The target was an SUI1 domain-containing protein from a viral metagenome.

Target sequence: MDLFTNQQDIIHIRIQQRNGKKCLTLISGIANDLDLHKIMRYLKKMYNTNGNVLSDPQYGEIIQLQGDQRKNVHDALIEWKIAEKGDIRIHGG

Starting minibinder sequence: SEEFEEEFERLIKKAKLSPELVREFKEGQRAFNRIRDRIKREAEENGELSEEDVEELKRARRDFRRVIYGFINLMLSNMLDEQEQ

Modelled complex:
């Protein structure tokens, strides 16, 4: 934990490949003080996709979105100041 | 960073949060800055950062982060409620 700068846990954005050309975007590491259901609802509406909040045995509560939303989620998290650019790790692709 | 906090204030104004909420955010920011600046001065004078100061700074940063998250939750609620009207 950084003592003199705004340090928070890394937010991870992952792609989970489904059979064929379909995939899911998984977002983990968002602070539990934030309302994940509201964030998910905003992302669904803004990017016209389906989504859900799930419990993952490894990563805790996560947001799941249909399709490859990695860039959209990255941009939204920064725009809303949920994260800074250095606090996001994008995986896959 | 100070850039992040300035951008966050712009976001608060864009979300049309009340002047009382804007003042509350600024008070949280000032409270954190006072603690950070005092500890920074003491560390410079003593040549080291005490374990007590480390824990105090961690608590202060956590408290301010909670203020930021609370405002994000409020702004998201306003955006979602506005679109449902």

All structures and binding effects described here were predicted by computation rather than measured in a laboratory.

The first step combined S1->N, K58->Y and I72->E. For these substitutions, predicted binding was far lower than for the starting design. Binder S1 and K58 had made little or no contact, whereas I72 had rested against target L34 and I82. A carboxylate would plausibly be costly among those hydrophobic side chains, but the variant could not be placed reliably on the target, and no substitution was tested alone.

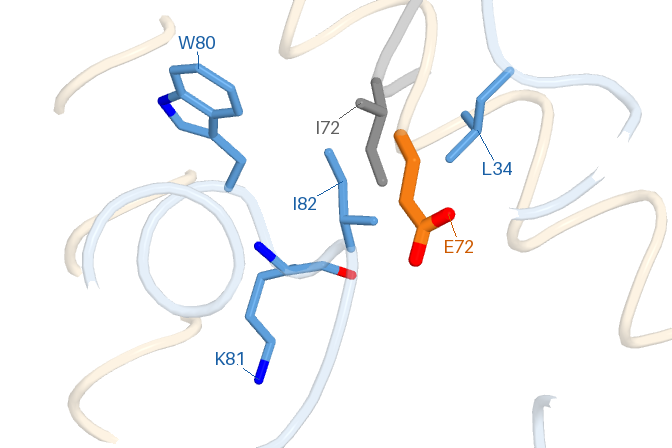
I72->E near target L34, W80, K81 and I82, with the old side chain in gray, the new one in orange and target residues in blue. Only one of the repeated predictions is pictured each time, with dashes for its possible hydrogen bonds; a bond that most other predictions lack is treated as absent in the text.

The S77->D variant was predicted to lose affinity for the target. On the binder's third helix, S77 had hydrogen-bonded to target K38. Aspartate formed a salt bridge with that lysine, and binder E84 gained one with target K45. These contacts did not explain the loss, although exposed charge pairs often repay little of the cost of shedding water.

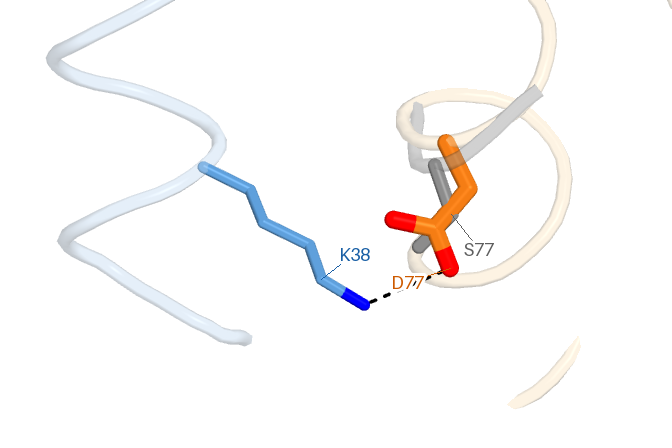
S77->D beside target K38.

Scoring S1->R, K58->R and R61->K together suggested poorer binding. Binder R61 had hydrogen-bonded to the backbone of target T5 and lain against T5 and N6; lysine bonded to the backbone from L3 to T5 and leaned on target F4. The new arginines made little or no contact. Farther along the third helix, binder R65, R66 and Y69 lost polar links to target Q7, D33 and Q8, respectively, which may have outweighed the new bonds.

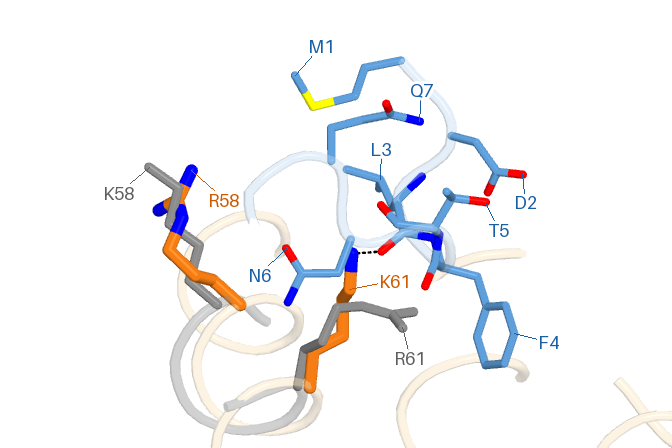
R61->K and K58->R with target residues M1 through Q7.

Next came E7->V with L76->M, and here the substitutions lowered modelled binding. In the first helix, valine still touched target K81 but could not keep the glutamate's salt bridge. Methionine met the same target residues as leucine: K38, I39, Y42 and W80. The polar links from binder R65, R66 and Y69 disappeared again, leaving several possible causes.

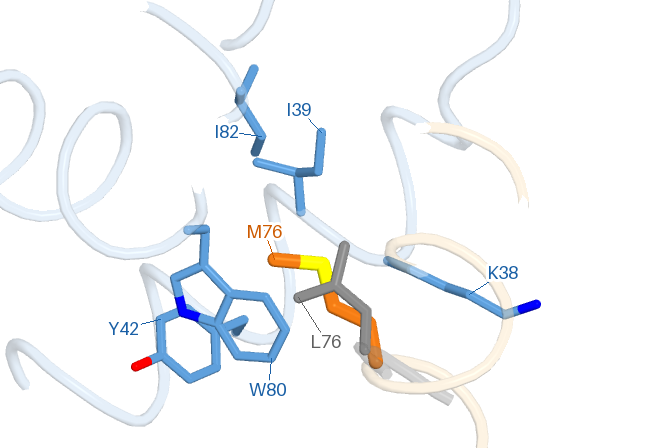
L76->M among target K38, I39, Y42, W80 and I82.

For F8->A, I72->L and L76->A, computed binding was far lower, and no dependable bound arrangement emerged. Binder F8 had contacted target K81, while I72 and L76 had covered a hydrophobic patch comprising target L34, I39, Y42, W80 and I82. Shortening two side chains and reshaping another probably removed too much of this packing.

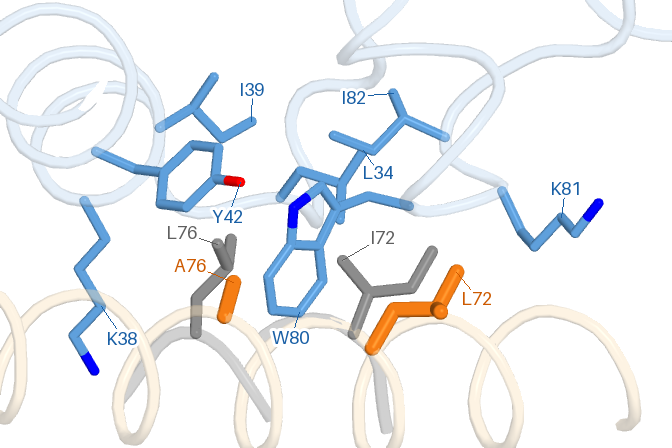
I72->L and L76->A, laid onto the earlier design's pose, with target L34, K38, I39, Y42, W80, K81 and I82.

The variant carrying E7->I and Q83->E was expected to lose affinity. Isoleucine stayed against target K81 without the salt bridge. Near the end of the third helix, Q83 had packed against target K45, but glutamate only grazed it despite their opposite charges. Binder R65 gained a hydrogen bond to target Q8, and binder L57 parted from target L3. Neither substitution could be blamed alone, and the starting design remained the running best.

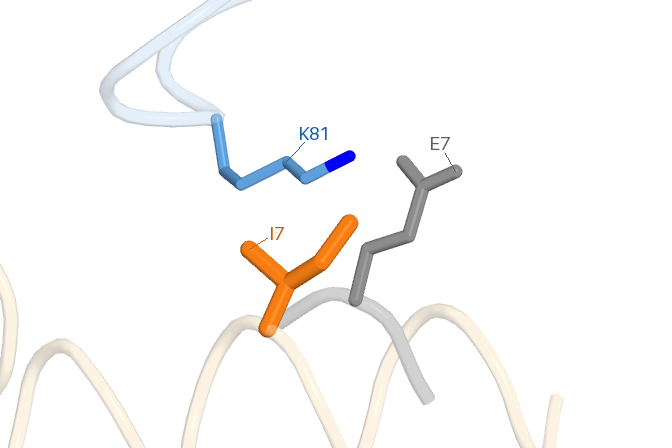
E7->I beside target K81.

Scoring F32->W, R65->N and Q83->M suggested better binding. Where glutamine had met only target K45, M83 also reached Y42 and M46, a largely nonpolar surface suited to a flexible hydrophobic side chain. In the second helix, W32 brushed target L3 and F4, while in the third, N65 exchanged the arginine's contacts with target Q7 and Q8 for a faint one with N6. Methionine seemed the likeliest contributor, though it was not isolated. All three substitutions were carried forward.

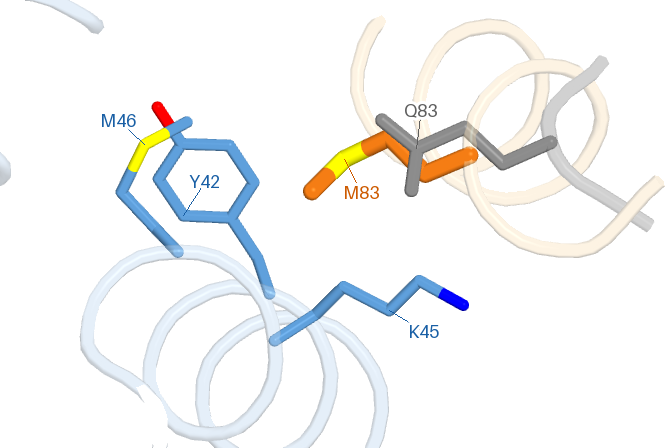
Q83->M with target Y42, K45 and M46.

The following step paired K40->R with Y69->R, which raised predicted binding. Binder position 40 lay against target F4 both before and after. R69 preserved the tyrosine's packing with the target loop at A31, D33 and L34 and added a salt bridge to D33. Arginine's long stem and charged tip may have suited this partly nonpolar, partly acidic loop. Both substitutions joined the running best.

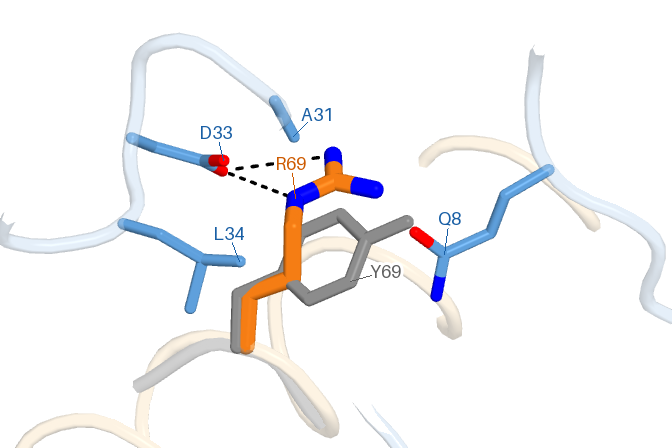
Y69->R with target Q8, A31, D33 and L34.

For L11->R, modelled binding was lower. This first-helix leucine had packed against target W80. Arginine instead lay along target K81 and hydrogen-bonded to the backbone of E79. Since this was the only substitution, it suggested that nonpolar contact with the tryptophan was worth more than the new polar bond.

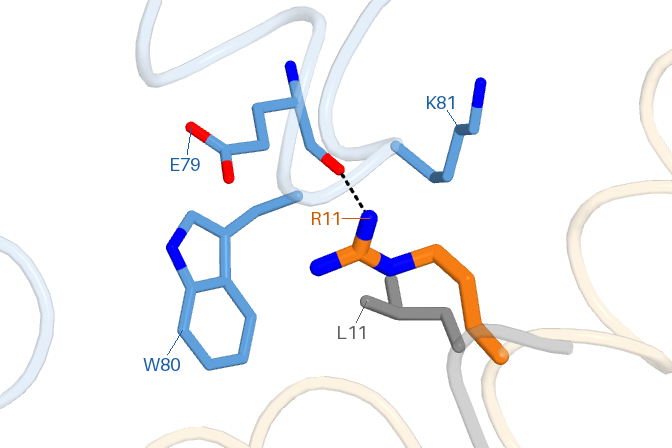
L11->R near target E79, W80 and K81.

The variant with I72->F, N73->W and E84->Q was predicted to lose a great deal of affinity, and its position on the target was uncertain. Binder N73 had hydrogen-bonded to the backbone of target D33 and D35, an arrangement tryptophan was unlikely to reproduce. Phenylalanine may have crowded target L34 and I82, and glutamine lacked the charge that had paired binder E84 with target R41 and K45.

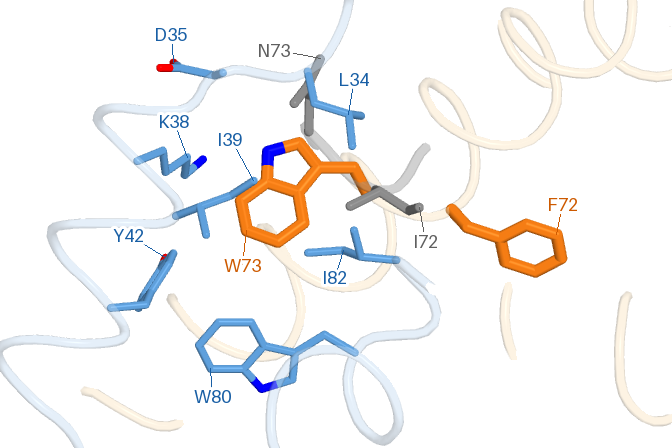
N73->W and I72->F with target L34, D35, K38, I39, Y42, W80 and I82.

Scoring R66->M suggested essentially unchanged binding. Although binder R66 had formed a salt bridge with target D33 in the starting design, it made only glancing contact in the running best, as did methionine. Its charge appeared dispensable, perhaps because binder R69 now paired with that aspartate. The substitution was not kept.

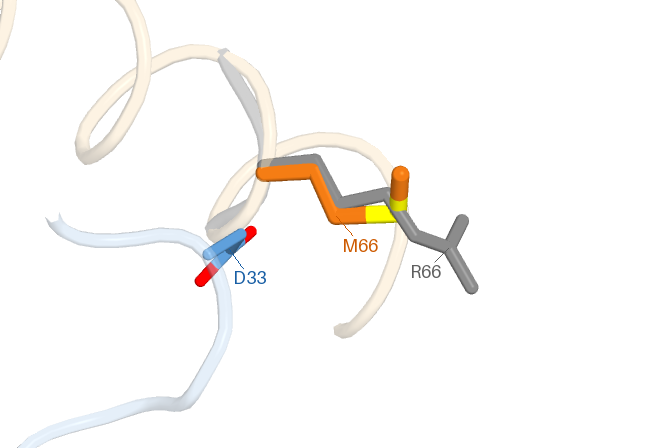
R66->M beside target D33.

Together, R61->L, N73->V and M75->I sharply lowered computed binding and left no trustworthy model of the complex. Binder R61 had by now been hydrogen-bonding to the backbone of target D2, and N73 to that of D33 and D35. Neither hydrocarbon replacement could supply such bonds. Branched isoleucine might also have fitted target W80 less well than M75 had.

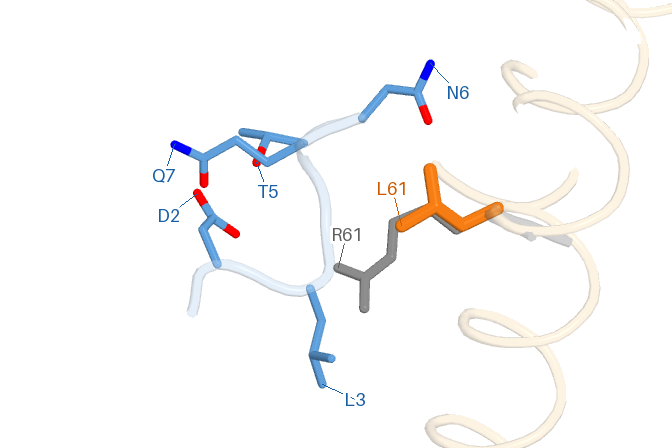
R61->L, laid onto the earlier design's pose, with target D2, L3, T5, N6 and Q7.

For E7->K, predicted binding was far higher. Glutamate had formed a salt bridge with target K81, whereas lysine lay against target E79. Neighboring contacts shifted too: binder F4 moved from target K81 and E84 to I78 and E79, and binder E5 took over the bridge to K81. Elsewhere, binder E84 lost its bridge to target K45.

A positive charge near the acidic E79 may have helped the first helix settle differently, something the earlier valine and isoleucine could not offer. This variant became the running best.

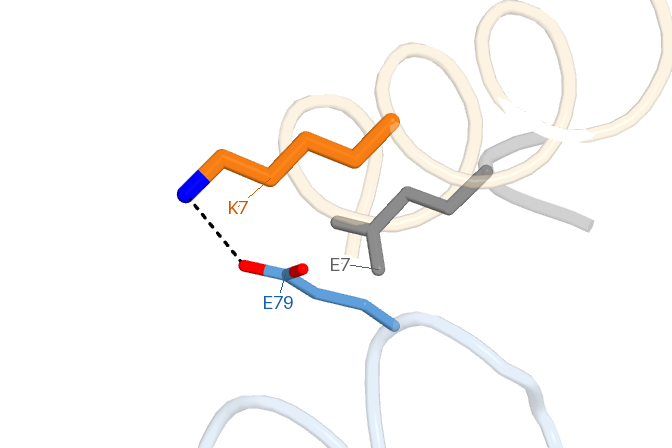
E7->K beside target E79, with the old binder laid onto the new pose.

The variant combining I39->L, L76->F and E84->D was expected to suffer a large loss of affinity. Binder L39 made weaker contact with target F4 than isoleucine had, while D84 kept the salt bridge to target R41. F76 still met target I39, Y42 and W80 but left K38. Despite some new contacts elsewhere, binder I72 and M75 both lost target W80, and R69 lost a hydrogen bond to target Q8. The larger ring may have displaced its neighbors.

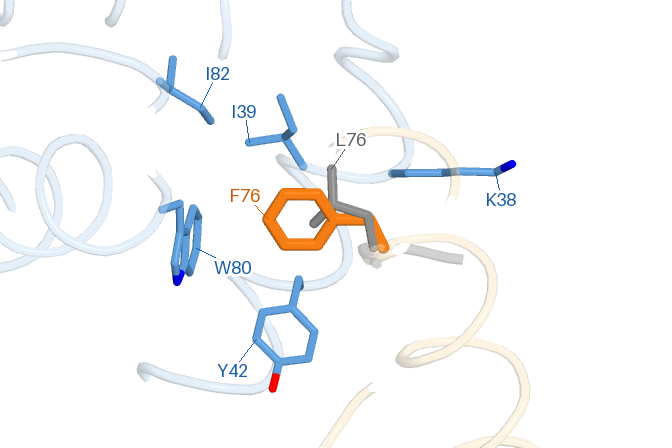
L76->F among target K38, I39, Y42, W80 and I82.

Scoring E5->Q, F64->Y and L76->F suggested much poorer binding. Binder Q5 replaced the salt bridge to target K81 with a hydrogen bond, and Y64 gained contact with target N6. F76 again left target K38, and binder R69, I72 and M75 suffered the same losses as before. Their recurrence with different companion substitutions pointed toward the phenylalanine.

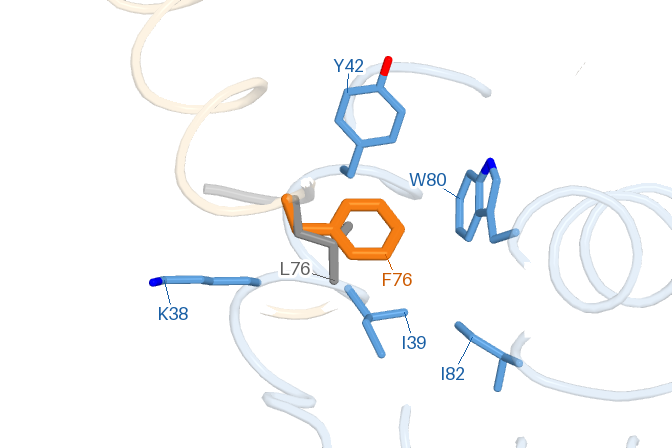
L76->F with target K38, I39, Y42, W80 and I82.

Another step joined A43->F to L76->F, and here modelled binding fell steeply. On the second helix, F43 packed against target F4, which alanine had scarcely reached, but binder L49 and V54 lost their contacts with target F4 and L3, respectively. F76 once more lacked the contact with target K38. Added bulk appeared to displace existing packing, possibly at both sites.

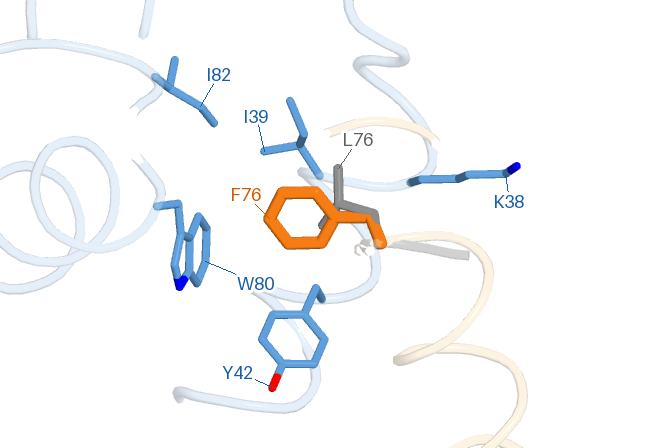
L76->F near target K38, I39, Y42, W80 and I82.

For L76->F, M79->L and L80->N, computed binding was lower. Binder position 79 switched from target W80 to Y42. N80 hydrogen-bonded to the backbone of target K38 but gave up the leucine's packing with R41 and Y42, and binder I72 and M75 again lost target W80. Every variant containing F76 had thus fared worse than the running best, although that substitution was never made alone.

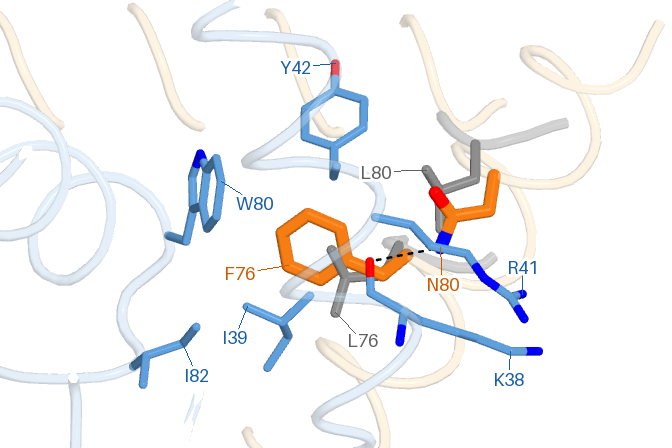
L76->F and L80->N with target K38, I39, R41, Y42, W80 and I82.

The variant with E5->A and M79->V was predicted to keep roughly the affinity of the running best. Alanine gave up the salt bridge to target K81, while valine retained target W80 and added Y42. Binder M83 gained contact with target M46, and binder L76 lost target Y42. Either the salt bridge mattered little or the changes offset each other, and neither substitution was kept.

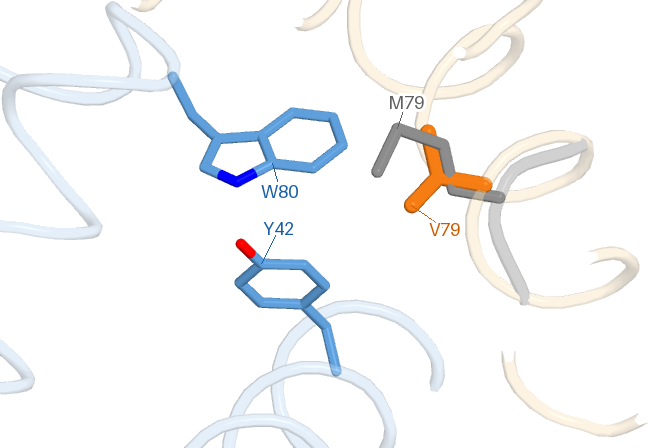
M79->V beside target Y42 and W80.

The best design overall carried E7->K, F32->W, K40->R, R65->N, Y69->R and Q83->M. Its interface was modelled with confidence, and its predicted binding was far better than that of the starting design.

Final sequence: SEEFEEKFERLIKKAKLSPELVREFKEGQRAWNRIRDRIRREAEENGELSEEDVEELKRARRDFNRVIRGFINLMLSNMLDEMEQ

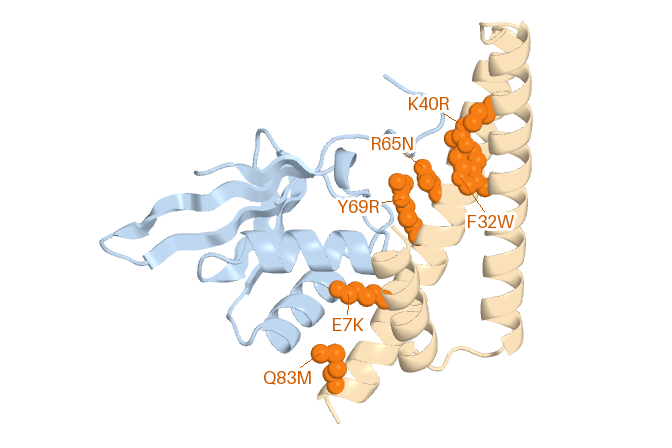
The whole final complex, with the target in pale blue, the binder in pale orange and side chains that differ from the start as orange spheres.

The predictions favored a binder that covered the target's hydrophobic patch around L34, I39, Y42, W80 and I82 with medium-sized nonpolar side chains. Binder L11, I72, M75, L76, M79 and L80 filled this role, with M83 extending the packing toward target K45. Valine appeared tolerable at binder position 79. A separate group, including binder I39, R40, L49, V54 and L57, held target L3 and F4.

Around this core, the favored design placed arginine at binder position 69 to pair with target D33, asparagine at 73 to bond with the same loop's backbone, and an acid at 84 facing target R41. Single substitutions most clearly supported lysine at binder position 7, near target E79, along with leucine over arginine at 11 and serine over aspartate at 77.

With less certainty, because the substitutions came in groups, the predictions argued against charge or aromatic bulk at binder position 72, against replacing R61 or N73, and against exchanging L76 for alanine, methionine or phenylalanine. New contacts generally did not compensate when packing on target W80 was lost.